Biochemist: The target is a CggR N-terminal DNA binding domain-containing protein from Euryarchaeota: MIEKVRSEIELMQRHIEVLRTVVAHQPIGIMKLSELLDLPFHRIRYSLRVLEQMGYIRASSSGAVATEQAQDLLANLNTELEAMEKLLESMKQE

The starting nanobody, numbered sequentially along its chain, is: EVQLVESGGGLVQAGGSLRLSCVASGIISDEIVMAWYRQPPGNERDWVATIFGDNLNYADSVKGRFTVSRDNAKNTLYLQMNSLEPEDTATYYCWDMKSNIWGQGTLVTVSS

Here is the predicted structure of the unmutated complex.
């Protein structure tokens, strides 16, 4: 249970990092993303697929572009993360 | 710490123009992603435009009418708004992605 949740959070970190890079550099392809993030192509490709399925990016003839939904996510991200921190904090033993 | 202060809002008639400014207390550079958002009365905050270096991106609702720009020497982000419509009425905020710092906003009212 806990190990799976940790793995999902680590994966979310990568997806968010990829998304921020797309927002900054769009339109952008896998090769440039791999270079900027120092990540192998298969990890970039997976993150792009997840982000596209969630509606945060879309494909274009010139590479990945961020949707308006992605811009709204990033603007509200810290509020959502603070809510998650409160949940985790409530699980601690004294 | 970075602080952002918007200005330039006001009352304008439909078809008019305004230029908003966002002055930063820290250094603005081409390596920082900054954006404009707007919040119409009684509604959620909507994305308007993003700038990173020479890479400019706009919401579909403002393309061709709004232009975002940056003057690094003045630590200022601008939003030039032309052909304003009543639907553009909102409080406009600037945002710095890295620090997640928002300005206090400047009200733009577009009357018909």
């Amino acid at each position: 249970m806990i190990e799976k949740v940790r793995s999902e959070i680590e994966l979310m970190q990568r997806h968010i990092e990829v998304l921020r890079t797309v927002v900054a550099h769009q339109p952008i392809g896998i090769m440039k993303l791999s270079e900027l993030l120092d990540l192998p192509f298969h990890r970039i490709r997976y993150s792009l697929r997840v982000l596209e399925q969630m509606g945060y990016i879309r494909a274009s003839s010139s590479g990945a572009v961020a949707t308006e939904q992605a811009q709204d996510l990033l603007a509200n991200l810290n509020t959502e993360l603070e809510a998650m921190e409160k949940l985790l904090e409530s699980m601690k033993q004294e | 710490e970075v602080q952002l202060v918007e200005s330039g809002g006001g009352l304008v008639q439909a078809g008019g123009s305004l230029r908003l400014s966002c002055v930063a207390s820290g250094i603005i550079s081409d390596e920082i992603v900054m954006a404009w958002y707007r919040q119409p009365p009684g509604n959620e905050r909507d994305w308007v435009a993003t700038i990173f270096g020479d890479n400019l991106n706009y919401a579909d609702s403002v393309k061709g009418r709004f232009t975002v720009s940056r003057d690094n020497a003045k630590n200022t982000l601008y939003l030039q708004m032309n052909s304003l419509e009543p639907e553009d009425t909102a409080t406009y905020y600037c945002w710095d992605m890295k620090s997640n710092i928002w300005g206090q906003g400047t009200l733009v009212t577009v009357s018909s």

Structural biologist: Every structure and outcome here is a computer prediction, with no lab measurement behind it.

Biochemist: Would the W95Y/N100D mutant bind less well than the starting design?

Structural biologist: Yes, far less well, by prediction. In the binder's CDR3, W95 lies against target L74 and A75, and N100 against target N78. The mutant has no reliable placement. A smaller, more polar ring may cover that hydrophobic patch poorly, though the added charge could also matter.

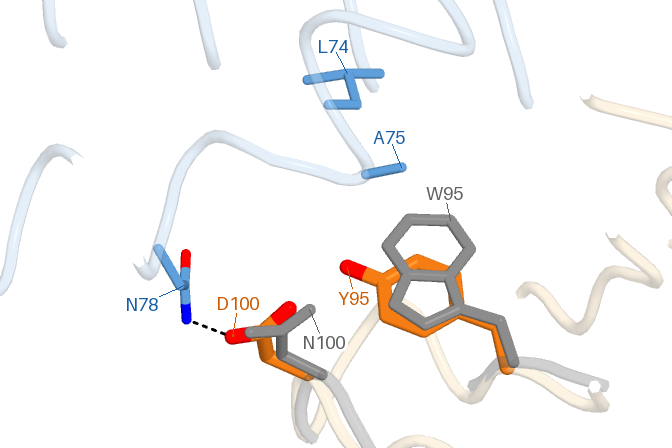
W95Y/N100D near target L74, A75 and N78, with old side chains gray, new ones orange and target residues blue. Throughout, dashed lines are the polar contacts of just the one model drawn; a bond that most other predictions lack is treated as absent in the text.

Biochemist: Is V33E/N57Y likely to strengthen binding?

Structural biologist: No, it probably weakens it greatly. V33 in CDR1 touches target A24, and N57 in CDR2 meets target Q26. The mutant's position is uncertain, but a charge beside alanine's methyl group could be costly, as could tyrosine's bulk.

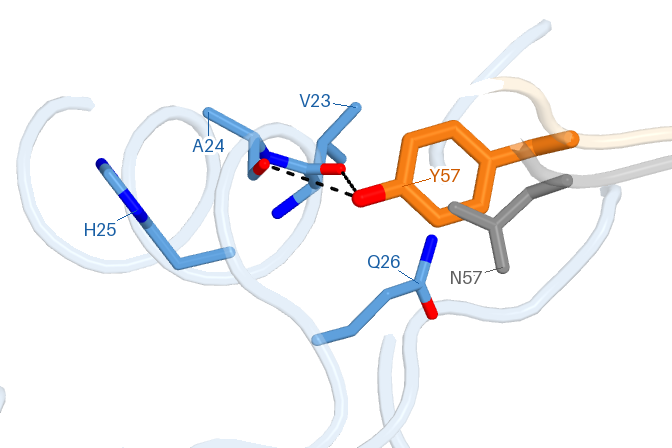
N57Y with target V23, A24, H25 and Q26.

Biochemist: Is L56I/K98Q a favourable change?

Structural biologist: Yes, it is predicted to be favourable and becomes the running best. Neither position, in CDR2 and CDR3 respectively, touches the target consistently before or after, so contacts don't explain the gain.

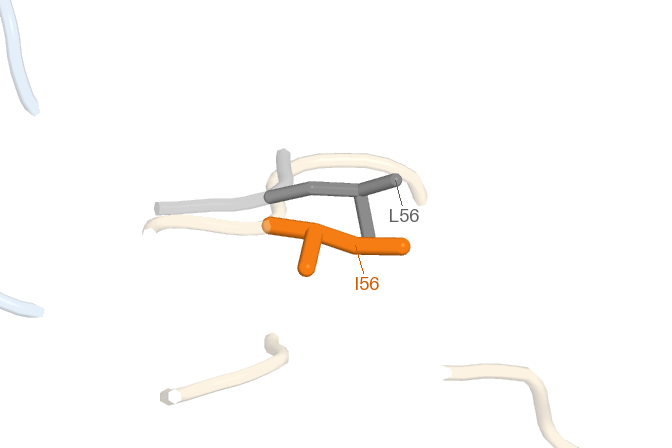
L56I, with no target residue close enough to draw.

Biochemist: How does binding shift, if at all, with F52W/W95F?

Structural biologist: Predicted binding shifts sharply downward, leaving no dependable pose. F52 in CDR2 rests against target A24 and H25, while W95 covers target L74 and A75. One ring grows and the other shrinks, so aromatic character alone seems insufficient.

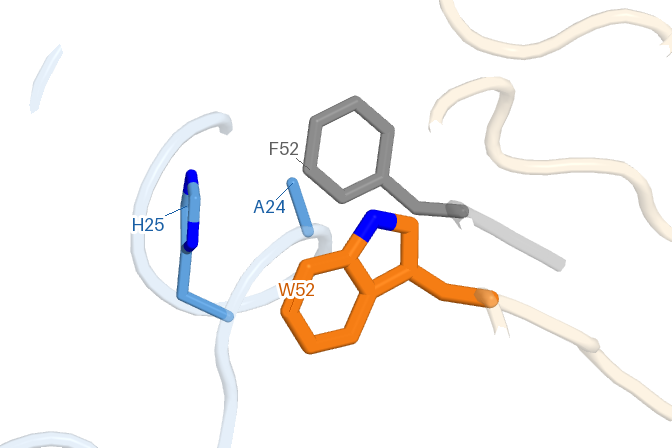
F52W with target A24 and H25.

Biochemist: Where does M97L/N100S belong: stronger binder, weaker binder or no change?

Structural biologist: Weaker binder, as modelled. M97 in CDR3 reaches target R20, whereas leucine meets target L74 instead. S100 keeps the contact with target N78 and adds a hydrogen bond to it. Losing methionine's flexible reach may outweigh that bond.

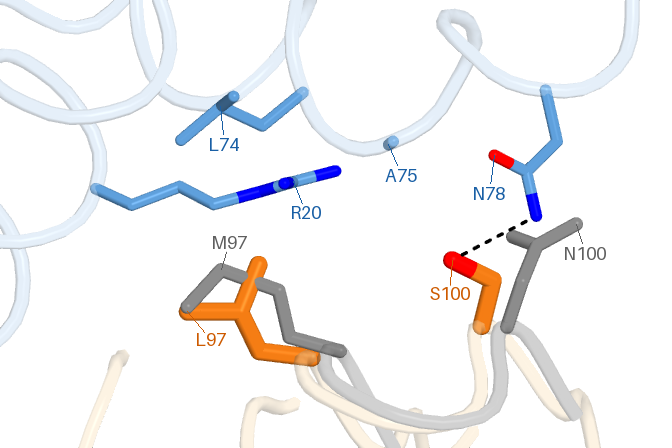
M97L/N100S with target R20, L74, A75 and N78.

Biochemist: What does T50G/N57S do to the bound state?

Structural biologist: The computed bound state is strongly destabilised, with no trustworthy arrangement. T50 in CDR2 hydrogen-bonds to target Q71, which a glycine has no side chain to do. Serine may also be too short to replace N57 against target Q26.

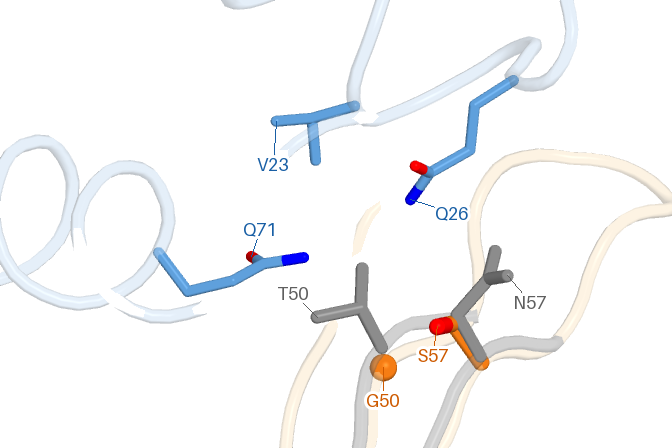
T50G/N57S laid onto the earlier design's pose, with target V23, Q26 and Q71.

Biochemist: Would T50L/N55T bind less well than the running best?

Structural biologist: Yes, it is expected to bind far less well and cannot be placed reliably. Leucine lacks T50's hydroxyl for target Q71. N55 in CDR2 hydrogen-bonds to the target backbone at A24 and Q26, which the shorter, branched threonine may not reach.

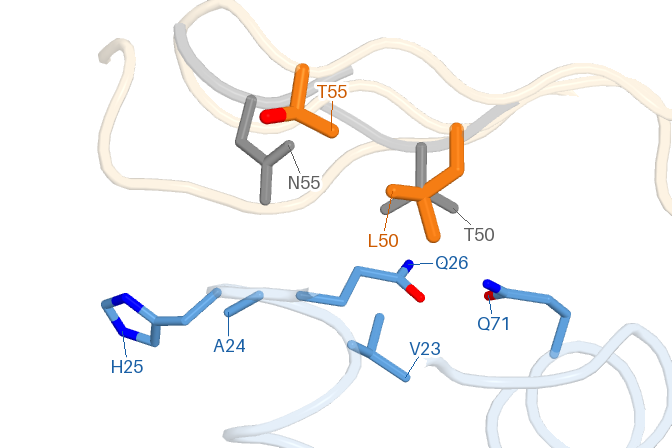
T50L/N55T with target V23, A24, H25, Q26 and Q71.

Biochemist: Is N57Q/W95Y likely to strengthen binding?

Structural biologist: No, it probably weakens it greatly, and the pose is unresolved. Glutamine lengthens the side chain facing target Q26, and tyrosine again replaces the broad ring over target L74 and A75. Suspicion grows that tryptophan matters, although it is never replaced alone.

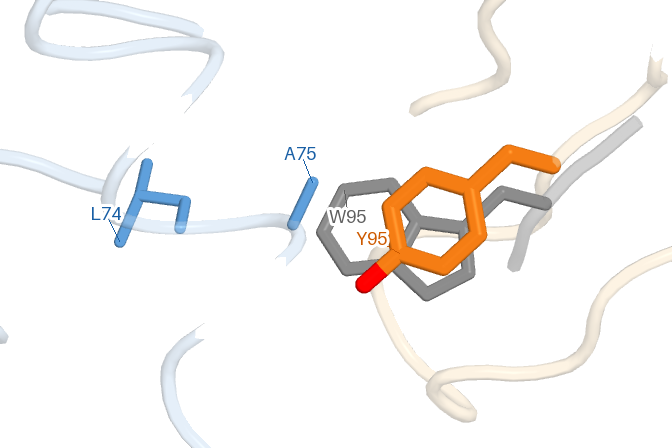
W95Y with target L74 and A75.

Biochemist: Does F52Y/N55G favour binding?

Structural biologist: No, the prediction is strongly unfavourable, with no convincing placement. Tyrosine adds a hydroxyl to the ring beside target A24 and H25, while glycine removes the amide that bonds to the target backbone. Either could be responsible.

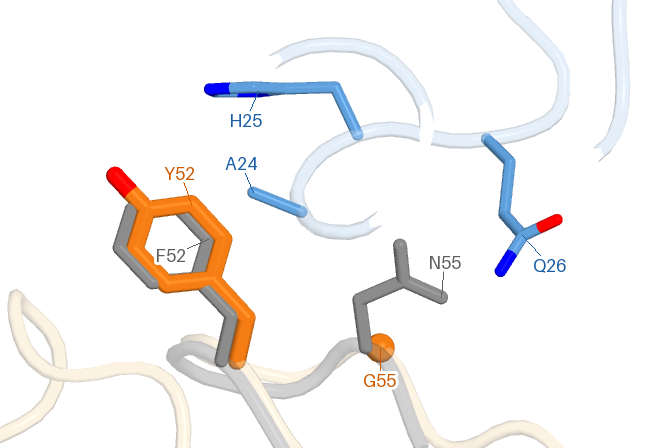
F52Y/N55G with target A24, H25 and Q26.

Biochemist: Which way, if any, does N55H/N57D move binding?

Structural biologist: Far downward in the prediction, and the binder's position becomes unclear. Histidine may not reproduce N55's backbone hydrogen bonds. Aspartate keeps N57's shape but brings a negative charge beside target Q26.

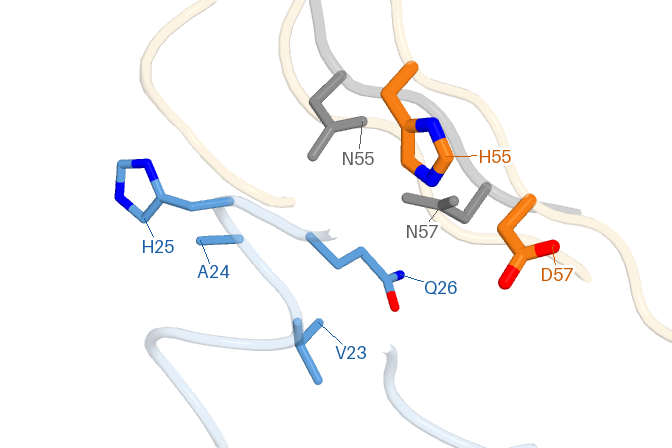
N55H/N57D with target V23, A24, H25 and Q26.

Biochemist: How would you sort N57H/N100S: stronger, weaker or unchanged?

Structural biologist: It is a stronger predicted binder and becomes the running best, with L56I/K98Q retained. Histidine keeps the contact with target Q26, and serine again adds a hydrogen bond to target N78. That bond plausibly helps, but the replacements share the credit. Serine's presence here also points to M97L as the likelier cause of that earlier loss.

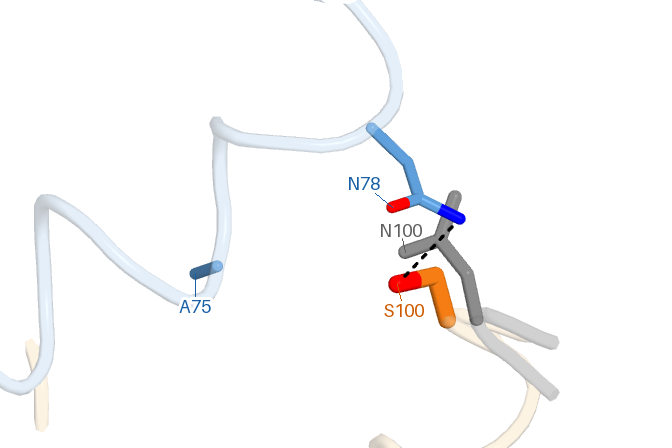
N100S with target A75 and N78.

Biochemist: How would you characterise the impact of A59P/S100F on the bound state?

Structural biologist: It is greatly destabilised in the model. Phenylalanine touches target R20, L77 and N78 but gives up serine's hydrogen bond. Position 59 in CDR2 only grazes target E68 either way, yet the binder's D60 loses its backbone hydrogen bond to E68, along with their like-charge proximity. Proline may distort that stretch, and the wider hydrophobic contact doesn't appear to compensate.

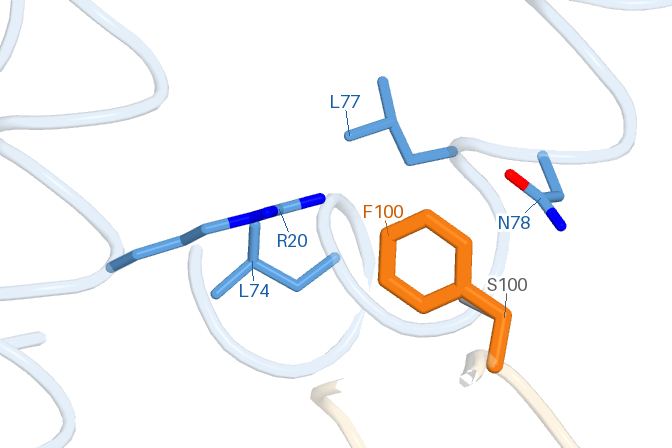
S100F with target R20, L74, L77 and N78.

Biochemist: Would T50H/S100M bind less well than the running best?

Structural biologist: Yes, far less well by prediction, with no settled pose. Both replace small hydroxyl side chains that hydrogen-bond to target amides, Q71 and N78 respectively. Histidine may be too bulky, and methionine cannot supply serine's bond.

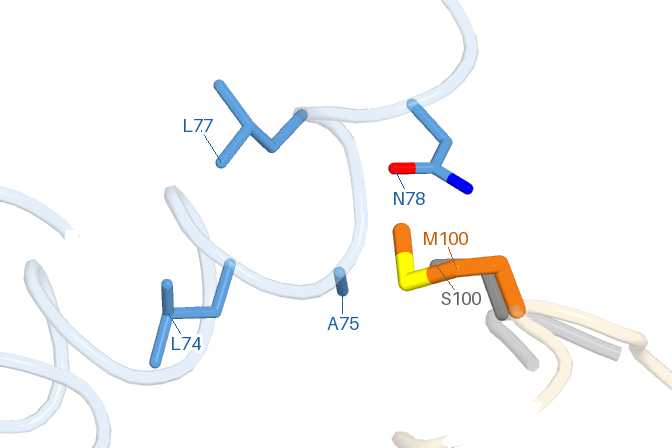
S100M laid onto the earlier design's pose, with target L74, A75, L77 and N78.

Biochemist: Is E31K/I32N likely to strengthen binding?

Structural biologist: Yes, likely, and it joins the running best. These CDR1 positions make no lasting target contact in either form. The charge reversal or the loss of a hydrophobic side chain may act indirectly, but the contacts offer no explanation.

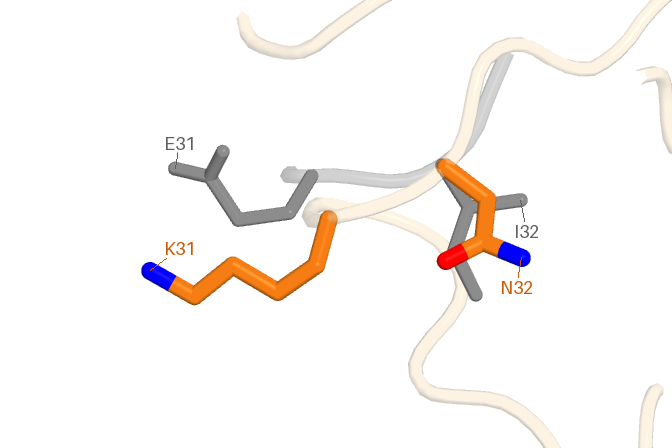
E31K/I32N, with no target residue close enough to draw.

Biochemist: Is T50D/F52V a favourable change?

Structural biologist: No, it is computed to be very unfavourable, and the complex is poorly defined. Aspartate puts a charge where threonine bonds to target Q71, and valine probably covers much less of target A24 and H25 than phenylalanine does.

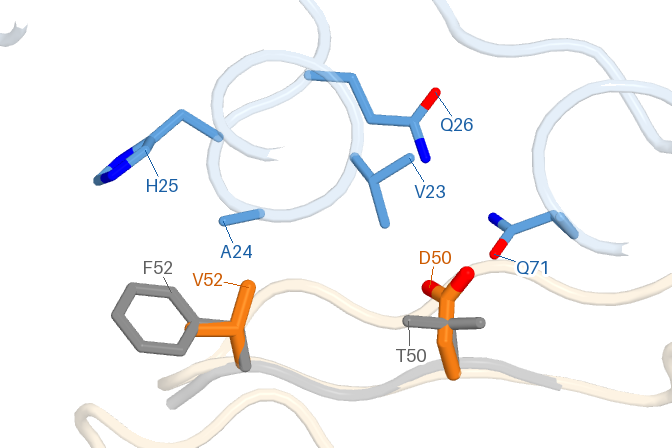
T50D/F52V laid onto the earlier design's pose, with target V23, A24, H25, Q26 and Q71.

Biochemist: How does binding shift, if at all, with T50N/F52M?

Structural biologist: It shifts far downward in the prediction. Yet asparagine still hydrogen-bonds to target Q71, methionine still meets target A24 and H25, and binder V33 gains a contact with target V23. The contacts don't explain the drop, though the original side chains may fit more precisely.

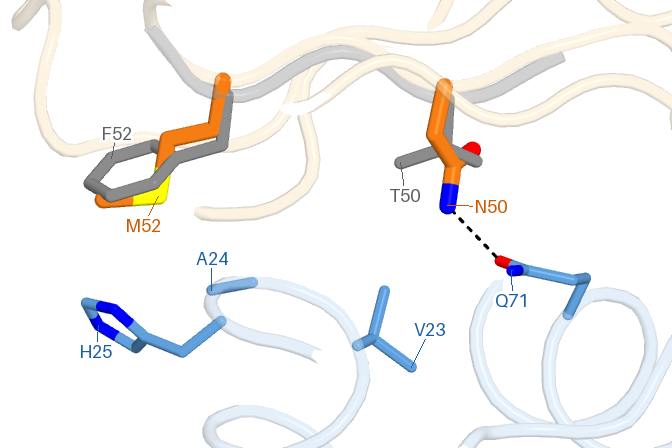
T50N/F52M with target V23, A24, H25 and Q71.

Biochemist: Which design is best overall?

Structural biologist: The one carrying E31K/I32N/L56I/N57H/K98Q/N100S, which has a confidently modelled interface and is predicted to bind far better than the start: EVQLVESGGGLVQAGGSLRLSCVASGIISDKNVMAWYRQPPGNERDWVATIFGDNIHYADSVKGRFTVSRDNAKNTLYLQMNSLEPEDTATYYCWDMQSSIWGQGTLVTVSS

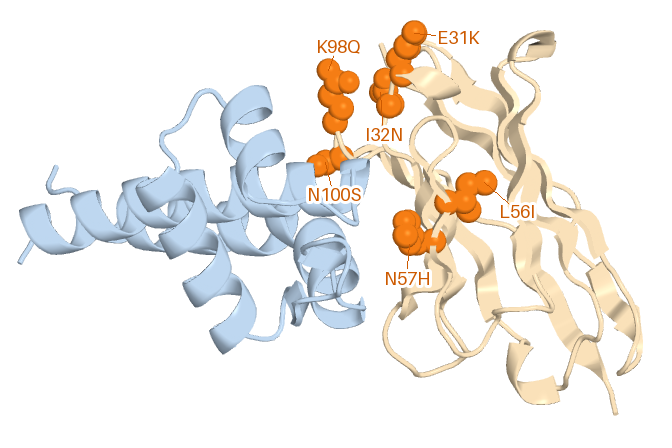
The whole final complex, with the target pale blue, the binder pale orange and side chains that differ from the start as orange spheres.

Biochemist: What does this target want from a binder?

Structural biologist: The predictions favour a close fit to two patches. Around target R20 to Q26, they favour small hydrophobic V33 and aromatic F52 against A24, N55's amide on the target backbone, H57 beside Q26, and long, flexible M97 reaching R20.

Along the target helix from E68 to N78, they favour W95's broad ring over L74 and A75, and small hydroxyl side chains, T50 and S100, bonding to Q71 and N78. The binder's framework, never varied here, also contributes. Y37 bonds to Q71's backbone and joins W102 against A75, W47 lies against E68 and Q71 and makes a backbone hydrogen bond to D72, and D60 makes one to E68.

They disfavour resizing the aromatics at 52 and 95, replacing T50 or N55, adding acidic residues at the interface, and putting bulky hydrophobes at 100 or proline at 59. Replacements always come in pairs, so each individual preference is an inference. Positions away from the contacts also deserve attention, since the pairs at 31/32 and 56/98 both improve predicted binding.